The starting design is a nanobody that rests all three CDR loops against the helices and loops of its target, a phage tail assembly chaperone from Negativicutes.

Target: MAEEKQLEKIETVEAEVIDDEKVLKLKKPLSNGKSELVFDFEKINGYTLIRCEKASKKEDPSIAVQSLSQIYQAHVAAAAANVRYDDILSLNASDFTAACLKAQAFLLNTGR

Starting nanobody: QVQLQESGGGLVQPGGSLRLSCAASGRSDGIYFDGWFRQAPGKGREFVASISSDGSNTDYTDSVKGRFTISRDNAKNTMYLQMNNLKPEDTATYYCAREDIPGGPFSEEDVDHWGQGTQVTVSS

Backbone model:
């Protein structure tokens, strides 16, 4: 009885941690009704990163370090969540910052 | 070297339905948006609908909302446009399109790959 409940609790915590790392629940849905973003950074390749860089430099040519720019991070976040860059810009400030931070963590992870 | 090929166009009466298909060949890995544009005689190409590469994010121009449904089957590398309750103003050449990385609105100047076009004619 107690052991079975402890095992279920452990499995639930692991599932929630995995979901939290991949998922951002939006405080306000996107215009198409989407209420969460699911980030899949494993599909991001060098082609995607270079095209994101081109887009961010077009918007702000003065960016010196792309991986630290919220503009670049927002482009990468949009790609990972399969939404448009304008969707990321439309998020409220805390959700926008959270999306950018997920992209930043991916871009700066030296173990990857 | 992505190649897009449309099919399913034709002549249909007002109120009828058609389903367009867009088969992709070549490299289809990664992040992109696919969609449909249409061009009536004497007019520019206009956006109709778009879908993300994983199918989770769709959008439509206002005039087709509720009548058209975009979908995809990634096992077949094929995108579809189900067009219901067709009207004479839907008459156009329909083009499938791919944008390799979406920035703002899915716009003609941002399309990286175009299909050849398929004619849809809605007439009595």
């Amino acid at each position: 009885m107690a052991e079975e409940k402890q095992l279920e609790k452990i499995e639930t915590v692991e599932a929630e941690v995995i979901d939290d790392e991949k998922v951002l629940k939006l405080k306000k849905p996107l215009s198409n009704g989407k209420s969460e973003l699911v980030f899949d950074f494993e599909k991001i390749n060098g082609y995607t990163l270079i095209r994101c860089e081109k887009a961010s430099k077009k918007e702000d040519p003065s960016i010196a370090v792309q991986s630290l720019s919220q503009i670049y991070q927002a482009h990468v976040a949009a790609a990972a969540a399969n939404v448009r860059y304008d969707d990321i810009l439309s998020l409220n400030a805390s959700d926008f910052t959270a999306a950018c931070l997920k992209a930043q963590a991916f871009l700066l992870n030296t173990g990857r | 070297q992505v190649q897009l090929q449309e099919s399913g166009g034709g002549l249909v009466q007002p109120g009828g339905s058609l389903r367009l298909s867009c088969a992709a060949s070549g490299r289809s890995d990664g992040i992109y948006f696919d969609g449909w544009f249409r061009q009536a005689p004497g007019k520019g190409r206009e956006f109709v609908a778009s879908i993300s590469s994983d199918g989770s994010n769709t959008d439509y121009t206002d005039s087709v909302k509720g009548r058209f449904t975009i979908s995809r089957d990634n096992a077949k590398n094929t995108m579809y446009l189900q067009m219901n309750n067709l009207k004479p103003e839907d008459t156009a050449t329909y083009y499938c399109a791919r944008e390799d990385i979406p920035g703002g609105p899915f716009s003609e100047e941002d399309v990286d790959h175009w299909g050849q076009g398929t004619q849809v004619t809605v007439s009595s």

Every structure and binding verdict here comes from computation, not experiment. Numbering runs sequentially along each chain, with no antibody scheme. CDR2 gathers around target Asn82, CDR1 reaches from target Lys43 to Arg84, and CDR3 spans target Arg51 and the stretch from Arg84 to Asp86.

We begin with F33L and I101W. Binder Phe33 lies against target Asn82, Val83 and Arg84, and Ile101 against target Arg51 and Cys52. The computed result is much weaker binding. No reliable pose emerges, so we cannot tell whether the lost ring or the added bulk is responsible.

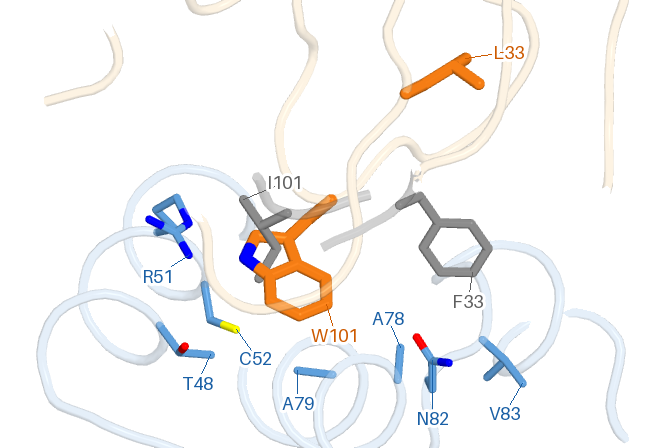
Here are F33L and I101W near target Arg51 and Asn82, with old side chains gray, new ones orange and target residues blue. Each close-up shows one of several predicted models, with close polar atoms joined by dashes; a bond that most other predictions lack is treated as absent in the text.

Next we try F33T with P102D, replacing the same ring and a proline that touches target Arg84. Binding drops sharply, per the model. Again the pose is uncertain, and the shared loss of Phe33 suggests that its ring matters.

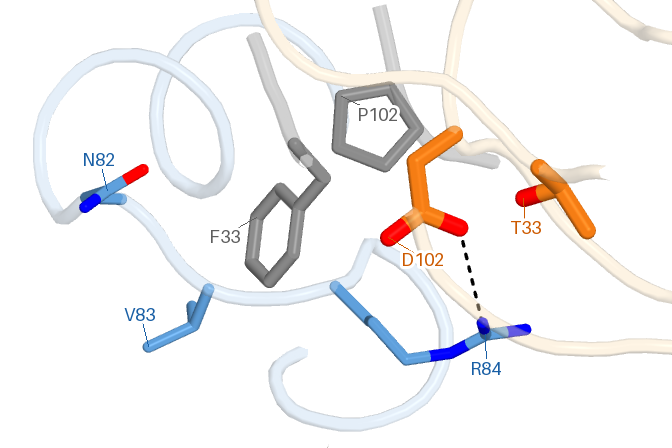
F33T and P102D appear beside target Asn82, Val83 and Arg84.

Now consider D54N and P102E, where the old aspartate hydrogen-bonds to target Asn82 and the proline meets Arg84. Predicted binding holds, and we keep the starting design. Asn54 adds a backbone hydrogen bond to Asn82, and Glu102 forms a salt bridge with Arg84, perhaps only repaying the cost of shedding water.

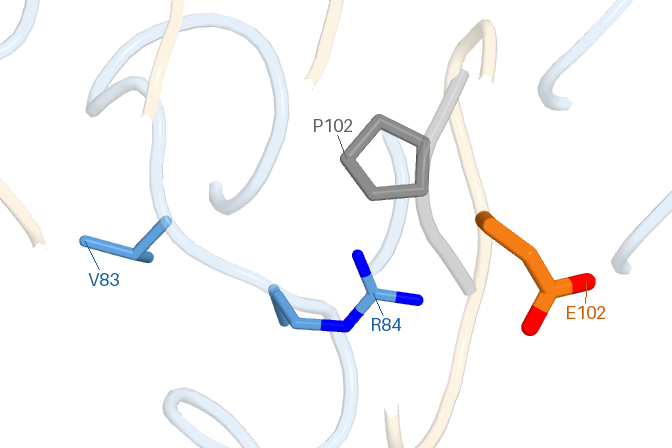
P102E is shown with target Val83 and Arg84.

F33L, S53A and D54R all replace residues touching target Asn82. The modelled verdict is much worse binding, without a dependable pose. Losing Phe33 is again a suspect, though the CDR2 edits may contribute.

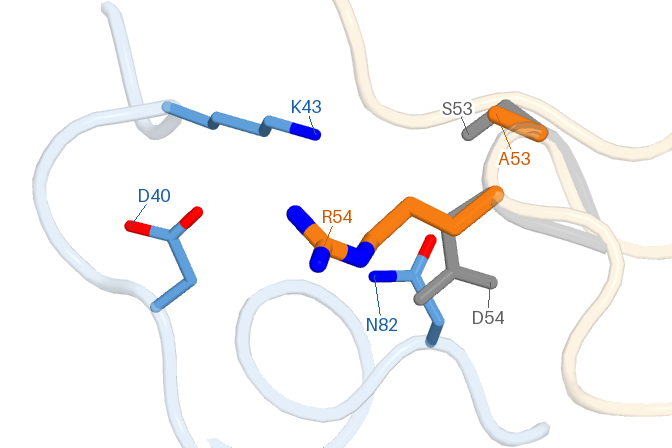
S53A and D54R are laid onto the earlier pose, near target Lys43 and Asn82.

Our next variant combines I31V, D54N, I101V and P102F. On the target, Ile31 touches Lys43 and Ala79, Asp54 bonds to Asn82, Ile101 meets Arg51 and Cys52, and Pro102 meets Arg84. The prediction is an improved binder, and it becomes the best design so far. Phe102 settles against target Ala78 and Ala79 and pairs its backbone with Tyr85, while CDR2 gains hydrogen bonds to Asn82. Unlike proline, phenylalanine offers a backbone NH, and its ring can cover small nonpolar residues. That may explain the gain, but no edit is isolated.

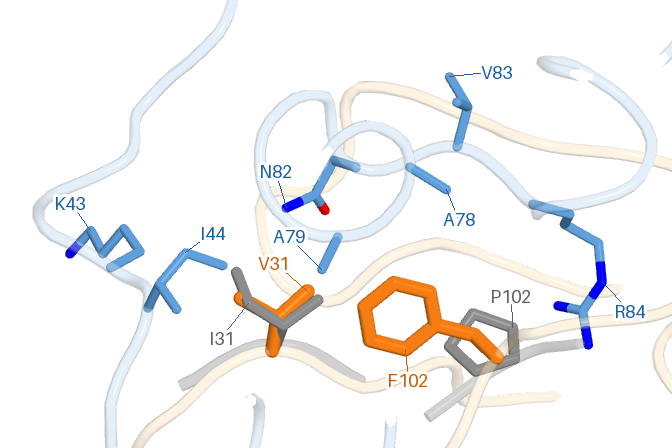
P102F and I31V are drawn with target Lys43, Ala78, Ala79 and Arg84.

On that design come D29P, S52A, T58L and F106Y. The old residues respectively graze target Asn45, bond to Asn82, bond to Asn32 and lean on Arg84. Computed binding is much weaker. Pro29 gains backbone bonds to target Asn45 and Thr48, but CDR2 loses bonds to Asn82 and Lys34, plausibly the greater cost.

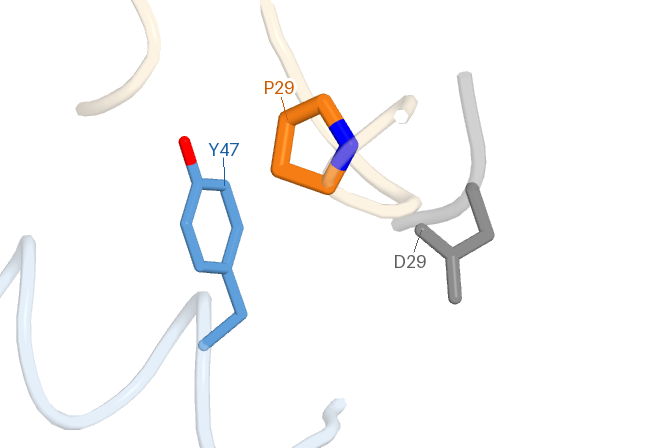
D29P is shown near target Tyr47, with the old binder laid onto the new pose.

We try S53Y, F102Y and G104S, at positions whose backbones bond to target Asn82, Tyr85 and Arg84. Binding drops in the model. Tyr53 turns to target Lys43, Ser104 bonds to Asp86, and Tyr102 bonds to Asn82 instead of Tyr85. Giving up that backbone pairing may be a poor trade.

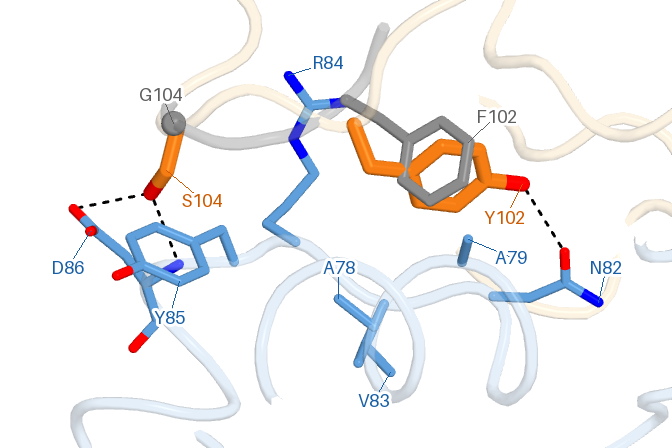
F102Y and G104S appear among target Ala79, Asn82, Tyr85 and Asp86.

Now take R27Q, F33Y and S56L. Arg27 has no lasting contact, Phe33 covers target Asn82 through Arg84, and Ser56 bonds through its backbone to target Lys34. Predicted binding worsens. Gln27 bonds to target Tyr47 and Tyr33 to the Asn82 backbone, but binder Ser52 loses its Asn82 bond. The added hydroxyl may disturb that network.

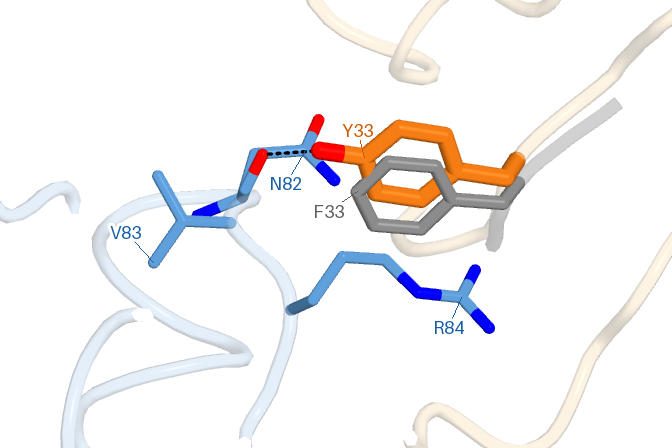
F33Y is shown against target Asn82, Val83 and Arg84.

D100L and G104S replace an aspartate hydrogen-bonded to target Tyr47 and a glycine whose backbone bonds to Arg84. The computed verdict is improved binding, and both edits carry forward. Leu100 lies along target Arg51, Ser104 touches Asp86, and the binder backbone at Asp29 and Val31 bonds to target Thr48. Leucine may suit the nonpolar stem of arginine, though we cannot separate the edits.

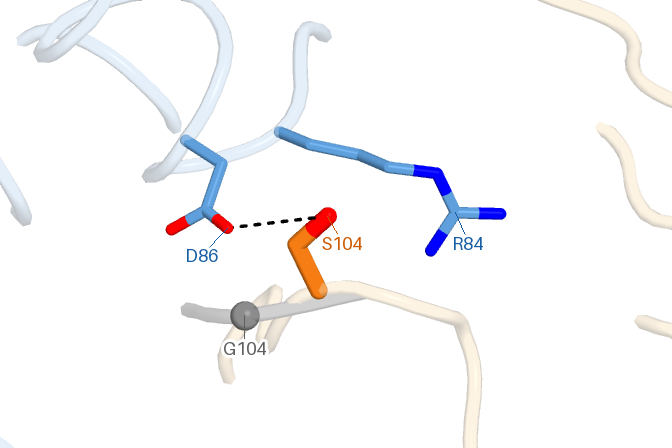
G104S is drawn with target Arg84 and Asp86.

The next variant carries S28T, G103T and F106M. Ser28 and Gly103 make backbone bonds to target Asn45 and Arg84, and Phe106 rests on Arg84. The prediction is an impaired binder. Thr103 keeps its bond, but Thr28 disengages, Met106 only brushes Arg84, and the bonds to target Thr48 disappear. These losses may add up.

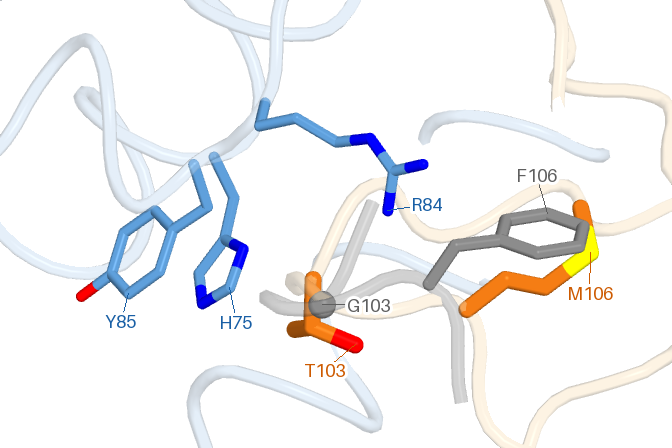
G103T and F106M appear near target His75, Arg84 and Tyr85.

With S52L, S104F and D112T, we replace residues that bond to target Asn82, touch Asp86 and form a salt bridge with Arg51. Computed binding is far weaker, with no trustworthy pose. Crowding at either serine site could be responsible, as could the lost charge.

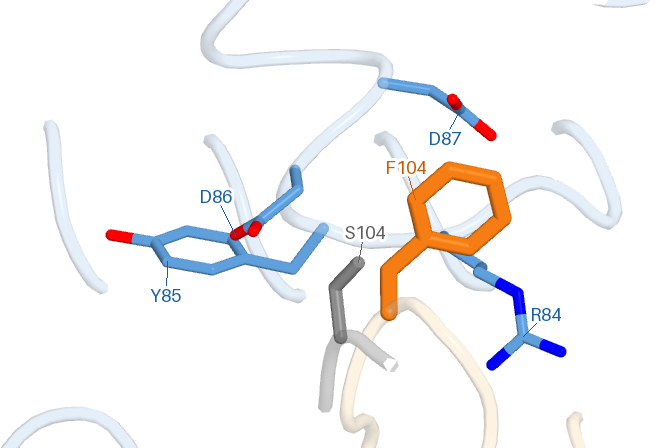
S104F is laid onto the earlier pose, beside target Arg84 through Asp87.

We try N54S and N57R, replacing asparagines that both bond to target Asn82. Binding falls steeply, per the model. Ser54 still bonds there, but Arg57 pairs with target Asp87 instead, and the Thr48 bonds go. The salt bridge apparently cannot make up for the disruption.

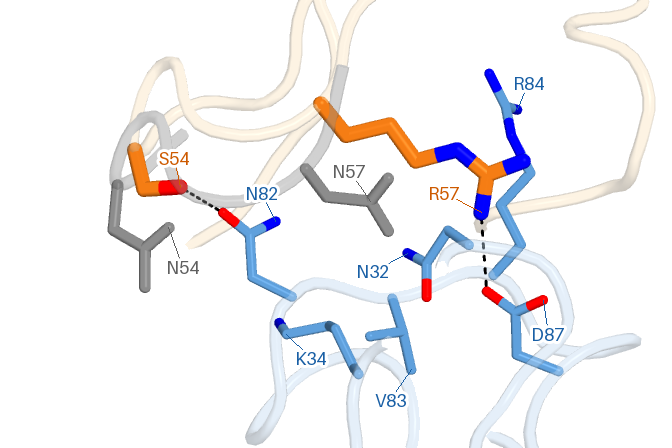
N54S and N57R are shown with target Lys34, Asn82 and Asp87.

Consider D29F, F33P and S52T. Asp29 bonds to target Thr48, Phe33 covers Val83 and Arg84, and Ser52 bonds to Asn82. Predicted binding worsens greatly. The pose shifts, leaving Phe29 unengaged and Pro33 against target Arg51, which fits the idea that Phe33 helps position the nanobody.

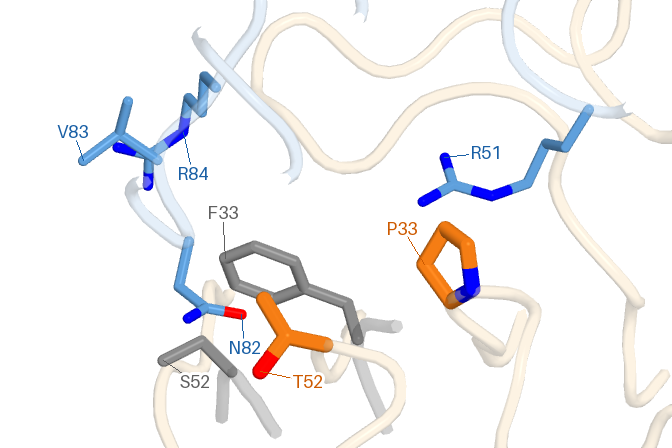
F33P and S52T appear with target Arg51, Asn82 and Arg84.

Next come S28T, E99R, P105R and F106M. Ser28 bonds to target Asn45 and Phe106 touches Arg84, while Glu99 and Pro105 have no stable partner here. The modelled verdict is much worse binding. Thr28, Arg99 and Met106 make no lasting contact, and Arg105 sits near target Arg84. Adding both arginines may bring too much positive charge to this patch.

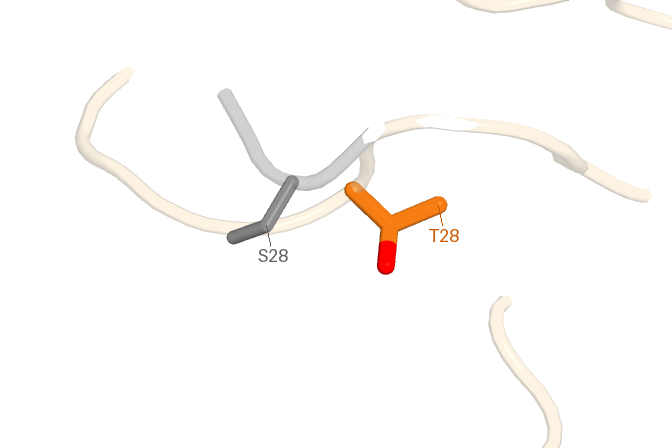
S28T is shown with the old binder laid onto the new pose and no target residue close enough to draw.

F33W and F102M replace a ring covering target Val83 and Arg84 and a residue that touches Arg84 and pairs backbones with Tyr85. The prediction is an impaired binder. Trp33 keeps the same partners, and Met102 moves against target Ala79 and Asn82 while retaining the pairing. The contacts don't clearly explain the loss.

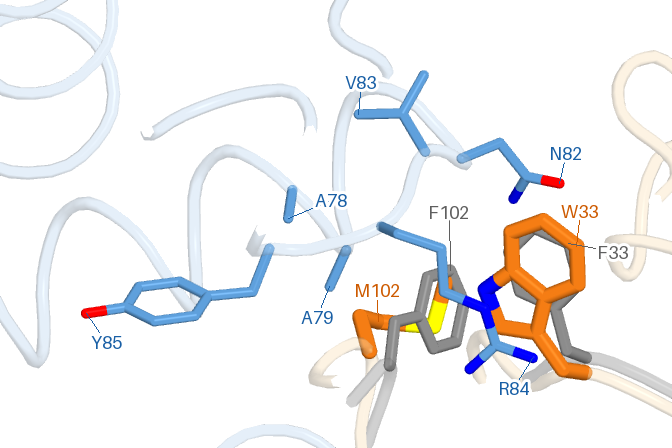
F33W and F102M appear with target Ala79 and Asn82 through Tyr85.

Another variant combines D29S, V31L, S56D and L100Y. Binder Asp29 and Val31 bond to target Thr48, Val31 also nestles against Lys43, Ile44 and Ala79, Ser56 skims Lys34, and Leu100 meets Arg51. Computed binding is far weaker. Asp56 gains a salt bridge to Lys34, but Ser29 disengages and binder Ser52 and Ser53 lose contacts with Asn82. The larger side chains may unseat the loops.

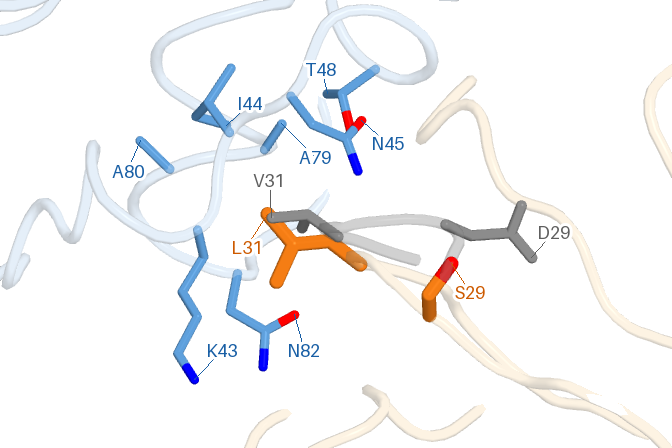
V31L and D29S are drawn near target Lys43, Ile44, Thr48 and Ala79.

S28T and F106I change the residues meeting target Asn45 and Arg84. Binding holds steady in the model, so neither is kept. Ile106 maintains the Arg84 contact, while the Asn45 and Thr48 bonds vanish, suggesting that their loss alone does not explain the earlier setbacks.

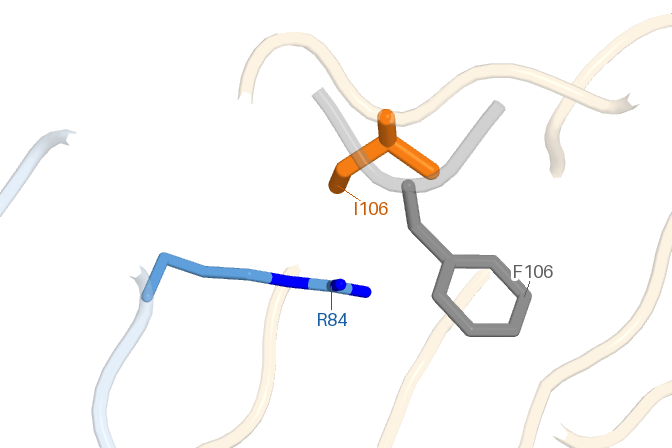
F106I is shown beside target Arg84.

Now take G103T, P105R and F106M. Gly103 bonds through its backbone to target Arg84, Phe106 rests on the same residue, and Pro105 has no lasting partner. Predicted binding improves greatly, and all three edits are kept. Thr103 lies against target Tyr85 and pairs backbones with Tyr85 and Asp86, Ser104 bonds to Arg84, and Arg105 and Met106 merely graze it. The new pairing may explain the gain, but each edit also appeared in a losing variant, so the combination seems to matter.

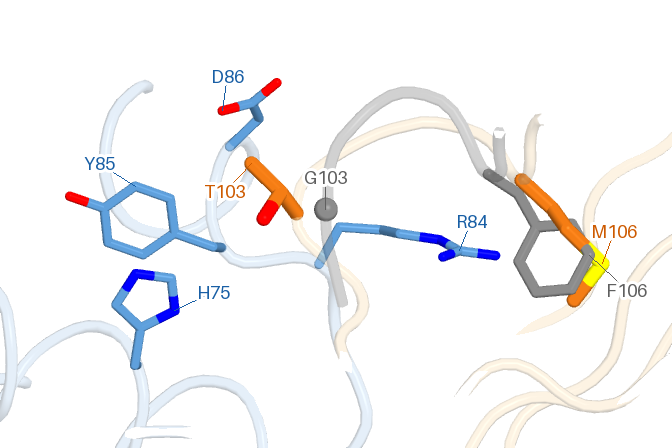
G103T and F106M are drawn with target His75, Arg84, Tyr85 and Asp86.

That variant is the best overall, predicted to bind far better than the start.

Final nanobody: QVQLQESGGGLVQPGGSLRLSCAASGRSDGVYFDGWFRQAPGKGREFVASISSNGSNTDYTDSVKGRFTISRDNAKNTMYLQMNNLKPEDTATYYCARELVFTSRMSEEDVDHWGQGTQVTVSS

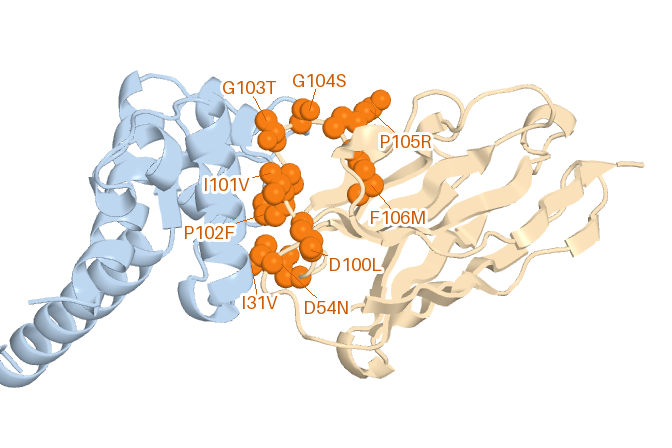
The whole final complex shows the target in pale blue, the binder in pale orange and the side chains that differ from the start as orange spheres.

So what does this target want? The predictions favor a CDR3 whose backbone bonds along target Arg84 to Asp86, with phenylalanine at binder position 102, threonine at 103 and a small serine at 104. They favor aliphatic side chains at 100 and 101 against target Arg51, and a compact valine at 31 against target Lys43 and Ala79. Around target Asn82, they favor small polar residues at 52, 53, 54 and 57. Binder Phe33 looks worth keeping, since every variant replacing it fares worse, though always alongside other edits. With the same caution, the predictions argue against bulk at 52, 53 or 104, and against arginine at 54, 57 or 99.